# Shaping a nanobody against a Roseateles I42 family protein

The target was a protease inhibitor I42 family protein from unclassified Roseateles.

Target sequence, possibly one domain of the protein: MRLKFEAGKPFELKLGSAPSTGYLWEPLTPPAGLRVSELAMEQVAAPSPGDGGQQVFQVLADKPGHYVLAFQYKRRWEREPIETRVIELDLY

Starting nanobody, numbered sequentially along the chain: QVQLVESGGGLVRTGGSLRLSCAASGSNVRILLAKWYRQAPGLQREWIATIIVGRPPRYASSVEGRFTGSRENEETVYLYLNNLEPEDTAVYYCEVHLSGRLGGYWGQGTQVTVSS

Co-folded model of the target and the binder:
Amino acid sequence: MRLKFEAGKPFELKLGSAPSTGYLWEPLTPPAGLRVSELAMEQVAAPSPGDGGQQVFQVLADKPGHYVLAFQYKRRWEREPIETRVIELDLY
Amino acid sequence: QVQLVESGGGLVRTGGSLRLSCAASGSNVRILLAKWYRQAPGLQREWIATIIVGRPPRYASSVEGRFTGSRENEETVYLYLNNLEPEDTAVYYCEVHLSGRLGGYWGQGTQVTVSS
């Protein structure tokens, strides 16, 4: 998946999860210049119905560029994820 | 220090097959995304395949159905070249993006030569 966003402005990535299972998305270490943080639901800028089954991550880069970001879907106590999701970001 | 090496090229007859390898070495390397390109003499570099963790590979129309990409492990990807034609003669390059590192890493390429 390749997404385009404006550099210098934060944006949100929504990832579906099943919280009752203990499986959660965790970002892998982002590349230099990219900041990623998980938002609590009250911090979400563009809420929608059904967001309770999702994790929302705020992403920001100050400089334009091509960035590759990855998330792992796993239980915190387990070493191996059951899914890895890679997102290409073109920030203009 | 990250190093990226393409290998597996060579001379093959029309209809033949090769397996290209793209291997990253260094501390804690993990390939998230690999793109294969090729460049014939006098031509522009052509994208031919993208291998991305968690998704099916994608191919240029010129090679779809003949080339297959796969990720062997966190450090190595392959590109299988089947039913090769003289028009496939080129230097093949791999560009990788690694977890936690900015930008793409390139090797020096591996030559594929297909004779009639």
């Amino acid at each position: 998946m390749r997404l385009k966003f404006e550099a210098g402005k934060p944006f949100e990535l929504k990832l579906g999860s099943a919280p009752s299972t203990g499986y959660l998305w965790e970002p892998l270490t982002p590349p230099a210049g990219l900041r990623v943080s998980e938002l609590a639901m009250e911090q979400v800028a563009a809420p929608s119905p059904g967001d309770g089954g999702q994790q929302v991550f705020q992403v920001l880069a100050d400089k334009p560029g091509h960035y590759v970001l990855a998330f792992q879907y796993k239980r915190r106590w387990e070493r191996e994820p059951i899914e890895t999701r890679v997102i290409e970001l073109d920030l203009y | 220090q990250v190093q990226l090496v393409e290998s597996g090229g060579g001379l093959v007859r029309t209809g033949g097959s090769l397996r290209l390898s793209c291997a990253a070495s260094g501390s804690n390397v993990r390939i998230l995304l690999a793109k294969w390109y090729r460049q014939a003499p006098g031509l522009q570099r052509e994208w031919i395949a993208t291998i991305i963790v968690g998704r099916p590979p994608r191919y240029a129309s010129s090679v779809e159905g003949r080339f297959t990409g796969s990720r062997e492990n966190e450090e190595t990807v392959y590109l299988y070249l089947n039913n090769l034609e003289p028009e496939d003669t080129a230097v093949y390059y791999c560009e990788v993006h690694l977890s936690g590192r900015l930008g793409g890493y390139w090797g020096q390429g591996t030559q594929v030569t297909v004779s009639s």

All structures and binding effects here were predicted by computation, and none was measured.

## 1. Arg30Ser and Gly54Thr

The first design combined Arg30Ser and Gly54Thr, and was predicted to bind far more loosely than the starting baseline. Arg30 in CDR1 had rested against target Leu28, while Gly54 in CDR2 had grazed target Thr84. No reliable pose emerged, so lost packing could not be distinguished from lost glycine flexibility as a cause.

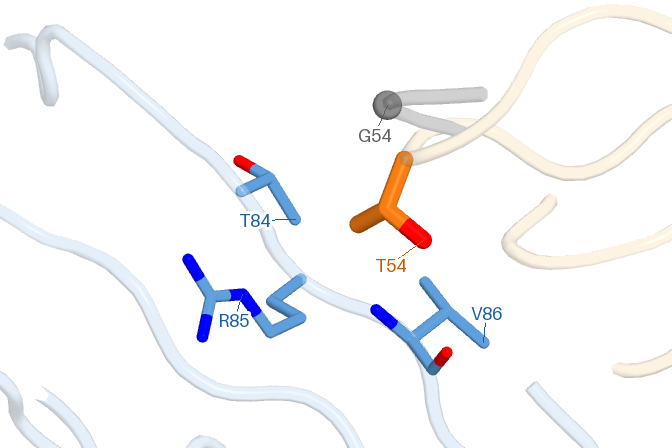
Gly54Thr overlaid on the baseline pose near target Thr84, Arg85 and Val86, with the old residue gray, the new one orange and the target's residues blue. In every panel, a dashed line is a polar contact in that particular model; the text follows the consensus of the predictions, so the two can differ.

## 2. Leu102Phe

In the binder's CDR3, Leu102Phe greatly weakened predicted binding. Leucine had lain against target Pro31 and Tyr67, and the variant could not be placed with confidence. Both side chains are hydrophobic, so the ring's size or shape may have been the obstacle.

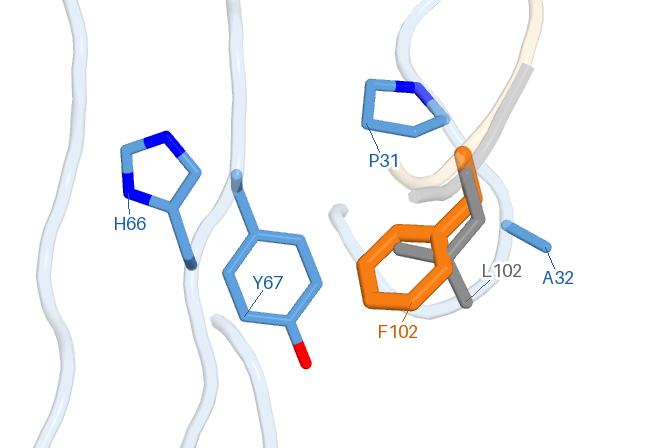
Leu102Phe overlaid on the baseline pose beside target Pro31, Ala32, His66 and Tyr67.

## 3. Leu32Asp and Ile52Phe

Leu32Asp with Ile52Phe severely impaired modelled binding. Leu32 in CDR1 had covered target Val68, Ala70 and Val86, and Ile52 in CDR2 had shared Val86. No dependable complex was obtained. Burying aspartate's charge on these nonpolar strand residues was plausibly costly, although the larger phenylalanine could also have interfered.

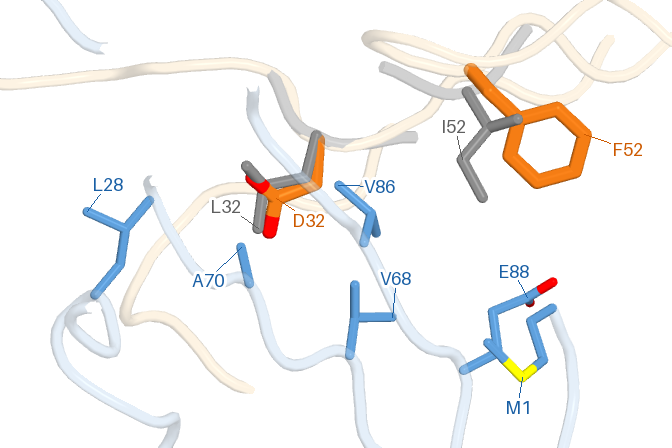
Leu32Asp and Ile52Phe overlaid on the baseline pose near target Val68, Ala70 and Val86.

## 4. His97Tyr

With His97Tyr, predicted affinity increased. This CDR3 histidine had touched target Val68, and tyrosine kept that contact while also reaching target His66. Its longer aromatic side chain probably covered more of the strand. This design became the baseline.

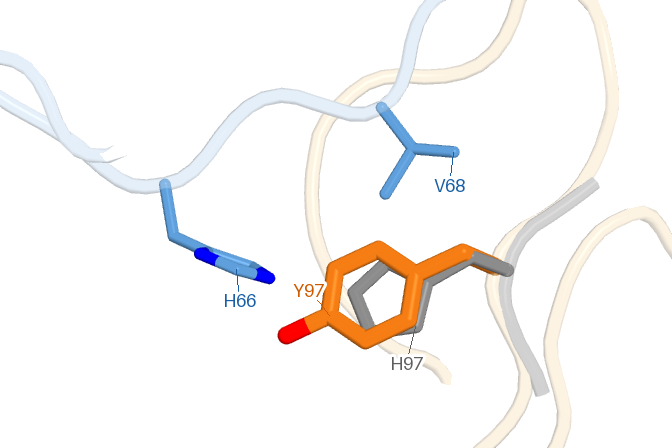
His97Tyr beside target His66 and Val68.

## 5. Leu32Trp

The computed outcome of Leu32Trp was a large loss of binding. Leucine's seat on target Val68, Ala70 and Val86 gave way to an uncertain pose. Tryptophan is also hydrophobic, but its broad double ring was probably too large for the space.

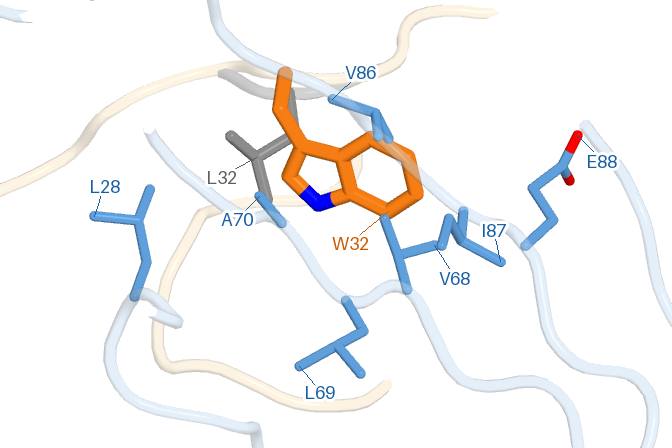
Leu32Trp overlaid on the baseline pose near target Val68, Ala70 and Val86.

## 6. Leu102Ile

Next came Leu102Ile, which gave a looser predicted binder than the baseline. Isoleucine kept leucine's contact with target Pro31 but lost Tyr67, perhaps because it branches closer to the backbone. Contacts gained elsewhere, from binder Val53 to target Val86 and binder Arg55 to target Met1, did not compensate.

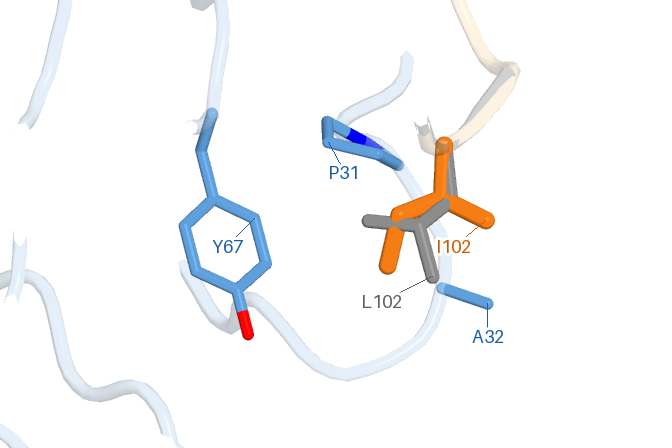
Leu102Ile beside target Pro31, Ala32 and Tyr67.

## 7. Ser99Trp and Leu102Lys

Two CDR3 substitutions, Ser99Trp and Leu102Lys, sharply weakened predicted binding. Ser99 had only brushed target Leu28 and Thr29, while Leu102 had leaned on target Pro31 and Tyr67. The variant had no convincing pose. Crowding by tryptophan or a charge at a largely nonpolar contact could each have contributed.

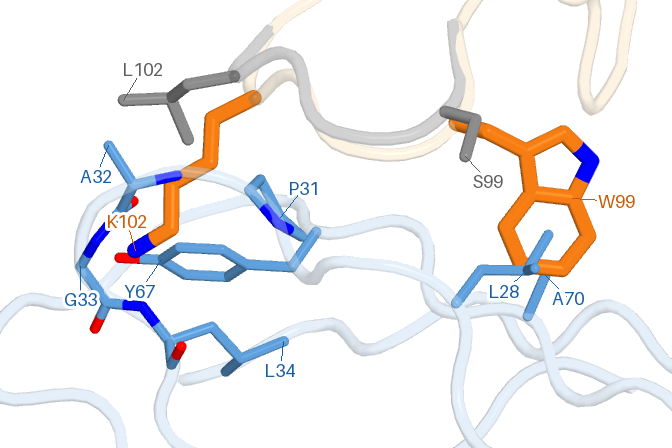
Ser99Trp and Leu102Lys overlaid on the baseline pose near target Leu28, Pro31 and Tyr67.

## 8. Val53Trp and Leu102Gln

Val53Trp with Leu102Gln improved modelled binding. In CDR2, valine had met target Thr84, whereas tryptophan spread across Leu28, Gln72, Thr84 and Val86. Gln102 preserved leucine's packing against target Pro31 and Tyr67 and added a hydrogen bond to the backbone of target His66. Meanwhile, binder Leu33 gained target Val68, and binder Leu32 lost target Val86.

Both the wider ring surface and the new polar contact could have helped, and neither was tested alone. The pair joined Tyr97 in the baseline.

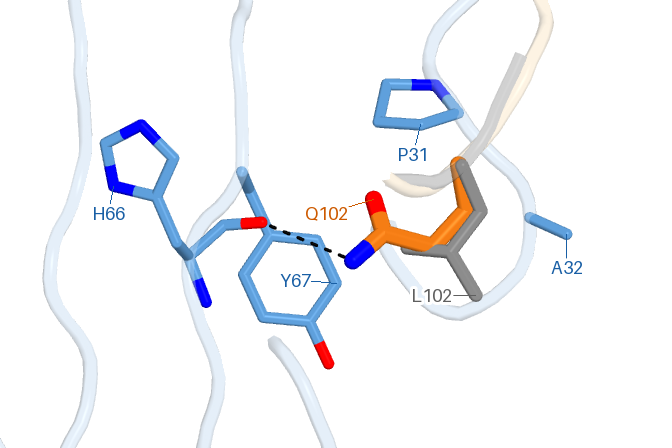
Leu102Gln beside target Pro31, Ala32, His66 and Tyr67.

## 9. Tyr97Phe and Gln102Glu

With Tyr97Phe and Gln102Glu, expected affinity fell steeply. Phenylalanine retained the contacts with target His66 and Val68. Glu102, however, lost the hydrogen bond to target His66 and only skimmed Pro31, Ala32 and Tyr67, while binder Leu33 traded target Val68 for Val86. Charged glutamate resembles glutamine in shape but cannot donate a hydrogen bond. That made it the likelier cause, though tyrosine's hydroxyl may also have mattered.

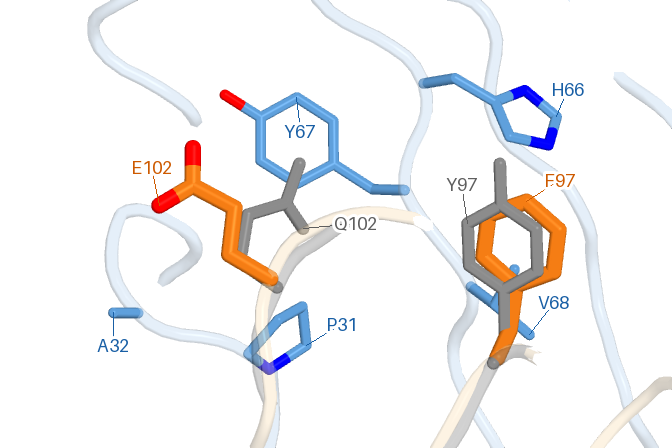
Tyr97Phe and Gln102Glu near target Pro31, His66, Tyr67 and Val68.

## 10. Arg55Tyr

For Arg55Tyr, the predicted result was a large loss of binding. This CDR2 arginine had sat near target Arg85, a potentially repulsive pairing. Tyrosine instead lay against target Leu28, Val68 and Ala70, hydrogen bonding to the backbone of the last two. These contacts belonged to a different pose, so they were not simple additions to the existing interface.

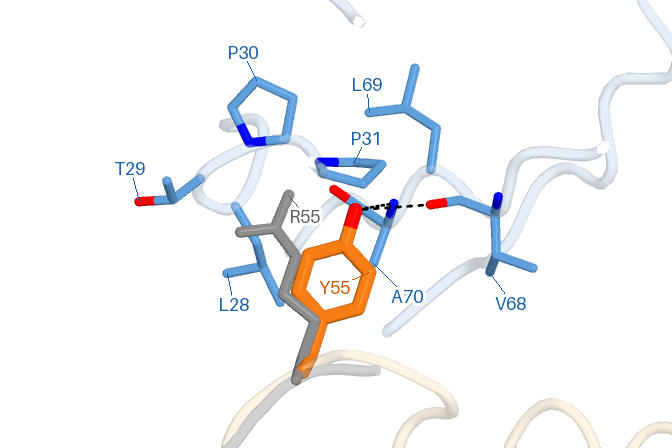
Arg55Tyr near target Leu28, Val68 and Ala70, with the baseline overlaid on this design's pose.

## 11. Leu33Asp and Tyr97Phe

This design paired Leu33Asp with Tyr97Phe and was a far looser predicted binder, with no trustworthy pose. Leu33 in CDR1 had contacted target Val68 and Glu88, and Tyr97 had contacted target His66 and Val68. Aspartate might have been repelled by Glu88, but Tyr97Phe had also featured in the loss in design 9 and could not be cleared.

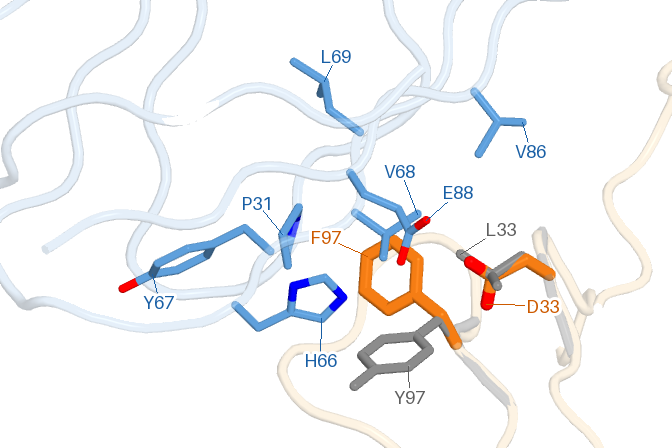
Leu33Asp and Tyr97Phe overlaid on the baseline pose near target His66, Val68 and Glu88.

## 12. Trp53Gln and Gly100Asn

Spanning CDR2 and CDR3, Trp53Gln and Gly100Asn greatly weakened computed binding and left the pose unresolved. Trp53 had covered target Leu28, Gln72, Thr84 and Val86, and Gly100 had formed a backbone-to-backbone hydrogen bond with target Thr29. Glutamine offered less nonpolar surface, and adding a side chain to glycine may have hindered the backbones' close approach.

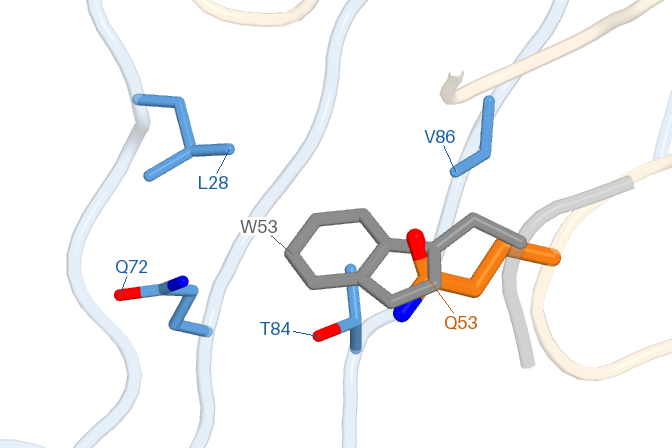
Trp53Gln with target Leu28, Gln72, Thr84 and Val86.

## 13. Leu33Pro and Tyr97Trp

Leu33Pro with Tyr97Trp badly impaired predicted binding. The old residues had shared target Val68, with leucine also meeting Glu88 and tyrosine His66. No reliable arrangement replaced those contacts. Proline could have distorted the binder's backbone, or tryptophan could have crowded the target strand.

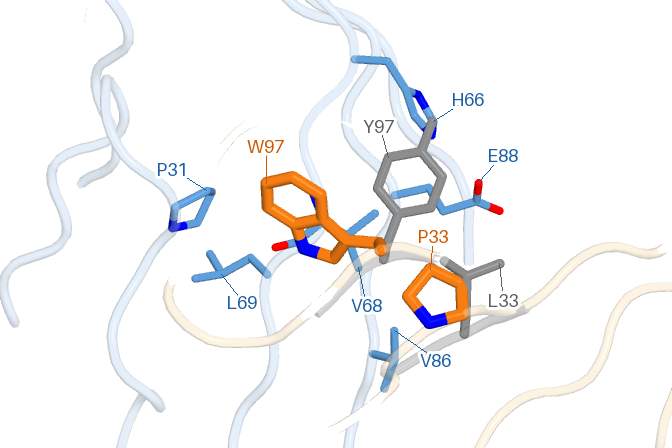
Leu33Pro and Tyr97Trp overlaid on the baseline pose near target His66, Val68 and Glu88.

## 14. Tyr97His and Gly100Asp

After Tyr97His and Gly100Asp, predicted affinity dropped sharply. The pose shifted, moving binder residue 97 from target His66 and Val68 to Thr84 and Val86. Asp100 lacked glycine's backbone bond to target Thr29 and sat near the similarly charged target Glu88. Binder Trp53 lost target Leu28 and Gln72, and binder Gln102 lost target Pro31, although binder Leu32 regained target Val86. Undoing the gain of design 4 probably explained part of the loss.

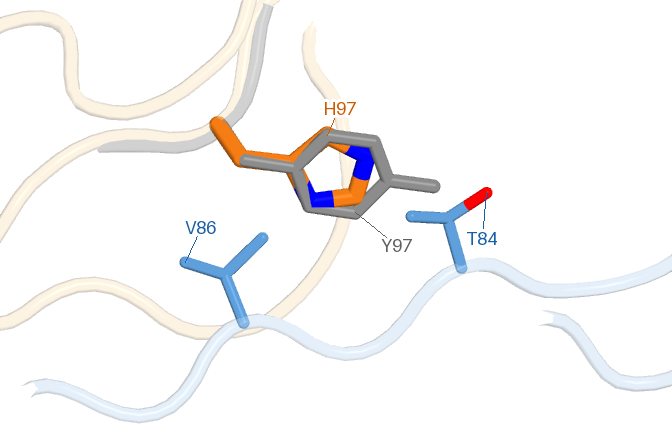
Tyr97His near target Thr84 and Val86, with the baseline overlaid on this design's pose.

## 15. Lys35Arg and Trp53His

The modelled outcome of Lys35Arg with Trp53His was a loss of binding. Lys35 in CDR1 had formed a salt bridge with target Glu88, but the binder now adopted another pose, in which arginine touched and hydrogen bonded to target Thr84. His53 made no lasting contact, suggesting that tryptophan's broad packing had helped hold the earlier orientation.

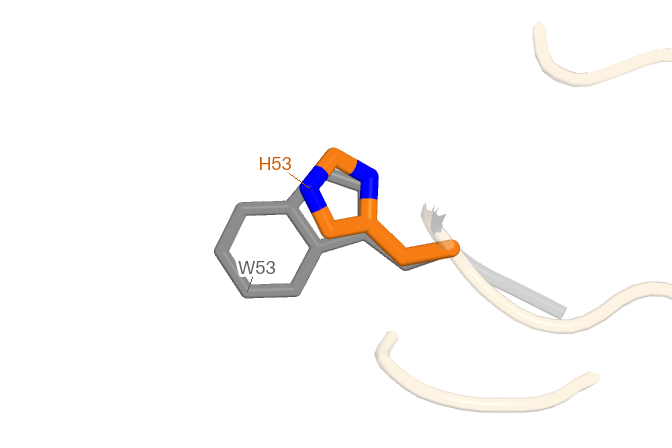
Trp53His with the baseline overlaid on this design's pose and no target residue near enough to draw.

## 16. Lys35Arg and Arg101Thr

Here Lys35Arg was evaluated with Arg101Thr, giving a looser predicted binder than the baseline. Like lysine, Arg35 paired with target Glu88 while lying near the positive target Arg2. CDR3 residue 101 grazed target Pro31 both before and after.

These local contacts did not explain the loss. Elsewhere, binder Leu33 and Gln102 lost target Val68 and Pro31 respectively, binder Trp53 gained target Pro81, and binder Arg55 moved away from target Arg85.

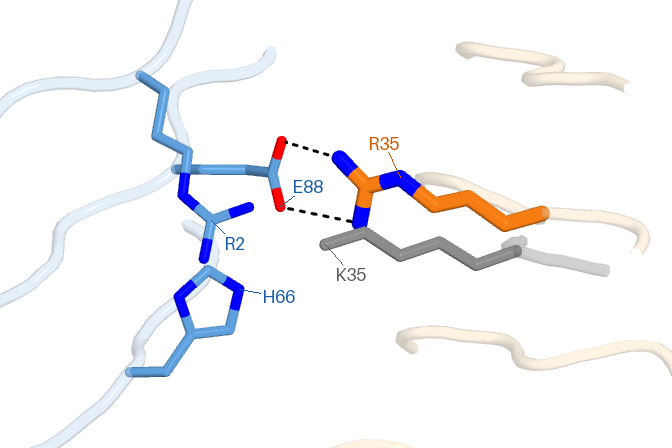
Lys35Arg beside target Arg2, His66 and Glu88.

## 17. Trp53Ile and Gln102Asp

Introducing two smaller side chains, Trp53Ile and Gln102Asp greatly weakened predicted binding. Of tryptophan's partners, isoleucine kept only target Thr84. Asp102 lay against target Pro31 and Ala32 and hydrogen bonded to the backbone of Ala32 and Gly33, giving up His66 and Tyr67. Binder Leu33 also lost target Val68. The new hydrogen bonds apparently could not repay the lost contacts.

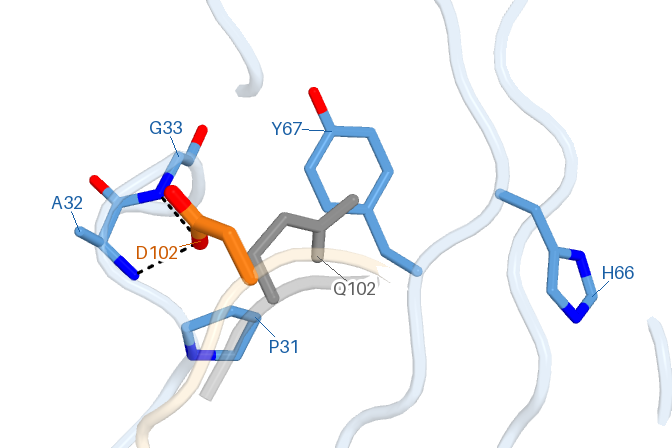
Gln102Asp with target Pro31, Ala32, Gly33, His66 and Tyr67.

## 18. Arg55Ser and Ser99Leu

Arg55Ser with Ser99Leu improved predicted binding. Ser55 made no persistent contact but removed the positive charge near target Arg85. Leu99 settled against target Leu28 and Thr29, which serine had scarcely reached. Binder Leu32 recovered target Val86, while binder Leu33 and Trp53 lost target Val68 and Gln72 respectively. Reduced repulsion, better loop packing or both could have explained the gain, and both substitutions entered the baseline.

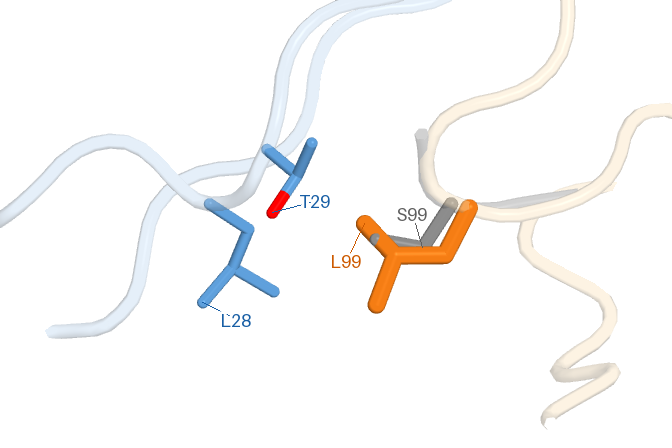
Ser99Leu beside target Leu28 and Thr29.

## 19. Lys35Met and Gln102Glu

With Lys35Met and Gln102Glu, computed affinity decreased greatly, and the binder could not be reliably positioned. Neutral methionine could not reproduce lysine's salt bridge with target Glu88. Gln102 had touched target Pro31, Ala32 and Tyr67 and bonded to the His66 backbone, probably through the amide donor that glutamate lacks. Either substitution could have been costly, and the baseline stood.

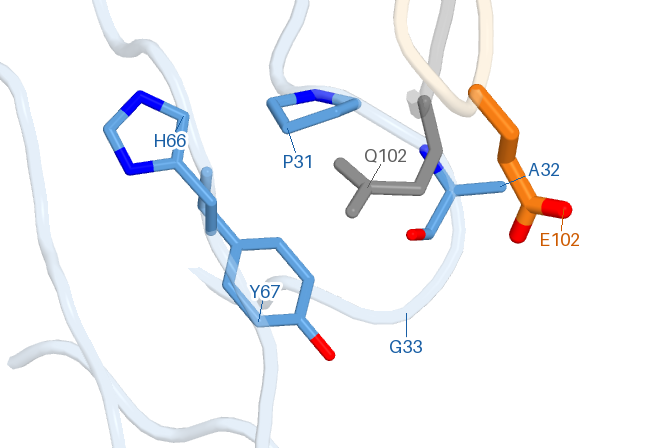
Gln102Glu overlaid on the baseline pose near target Pro31, Ala32, His66 and Tyr67.

## What the predictions favor

Design 18 was the best overall, carrying Val53Trp, Arg55Ser, His97Tyr, Ser99Leu and Leu102Gln. It was predicted to bind far better than the starting nanobody, and its interface was modelled with confidence.

Final sequence: QVQLVESGGGLVRTGGSLRLSCAASGSNVRILLAKWYRQAPGLQREWIATIIWGSPPRYASSVEGRFTGSRENEETVYLYLNNLEPEDTAVYYCEVYLLGRQGGYWGQGTQVTVSS

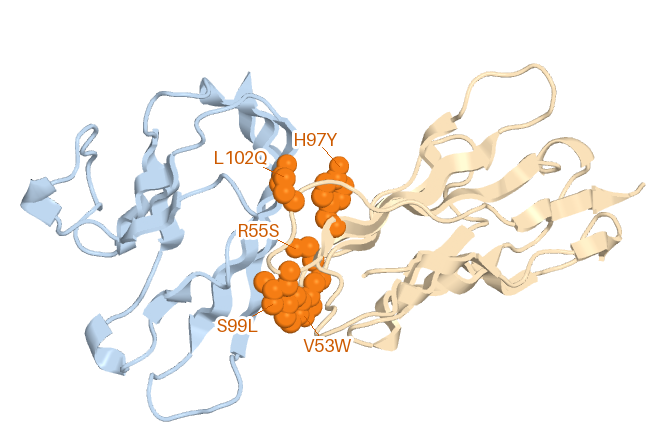
The whole final complex, with the target pale blue, the binder pale orange and the side chains that differ from the start as orange spheres.

The predictions favor a binder that covers the target's strands with well-fitted nonpolar and aromatic side chains. Binder Leu32 lay over target Val68, Ala70 and Val86, with binder Ile52 sharing Val86. Binder Trp53 spanned target Leu28 and Thr84, and binder Tyr97 covered target His66 and Val68. At target Glu88, binder Leu33 supplied packing and Lys35 a complementary charge.

Along the target's loop, they favor binder Leu99 against target Leu28 and Thr29, with binder Gly100 bonding to the Thr29 backbone. Binder position 102 appears best served by neutral glutamine, which packed against target Pro31, Ala32 and Tyr67 while bonding to the His66 backbone. A small, neutral serine at binder position 55 avoids the like charge of target Arg85. Only His97Tyr was an isolated gain, so the other improvements are supported as pairs.

The clearest binder substitutions to avoid, each tested alone, are tryptophan at 32, tyrosine at 55, and phenylalanine or isoleucine at 102. Paired substitutions argue more tentatively against acidic residues at 32, 33, 100 or 102, proline at 33, shrinking Trp53, and replacing Lys35, Tyr97 or Gly100.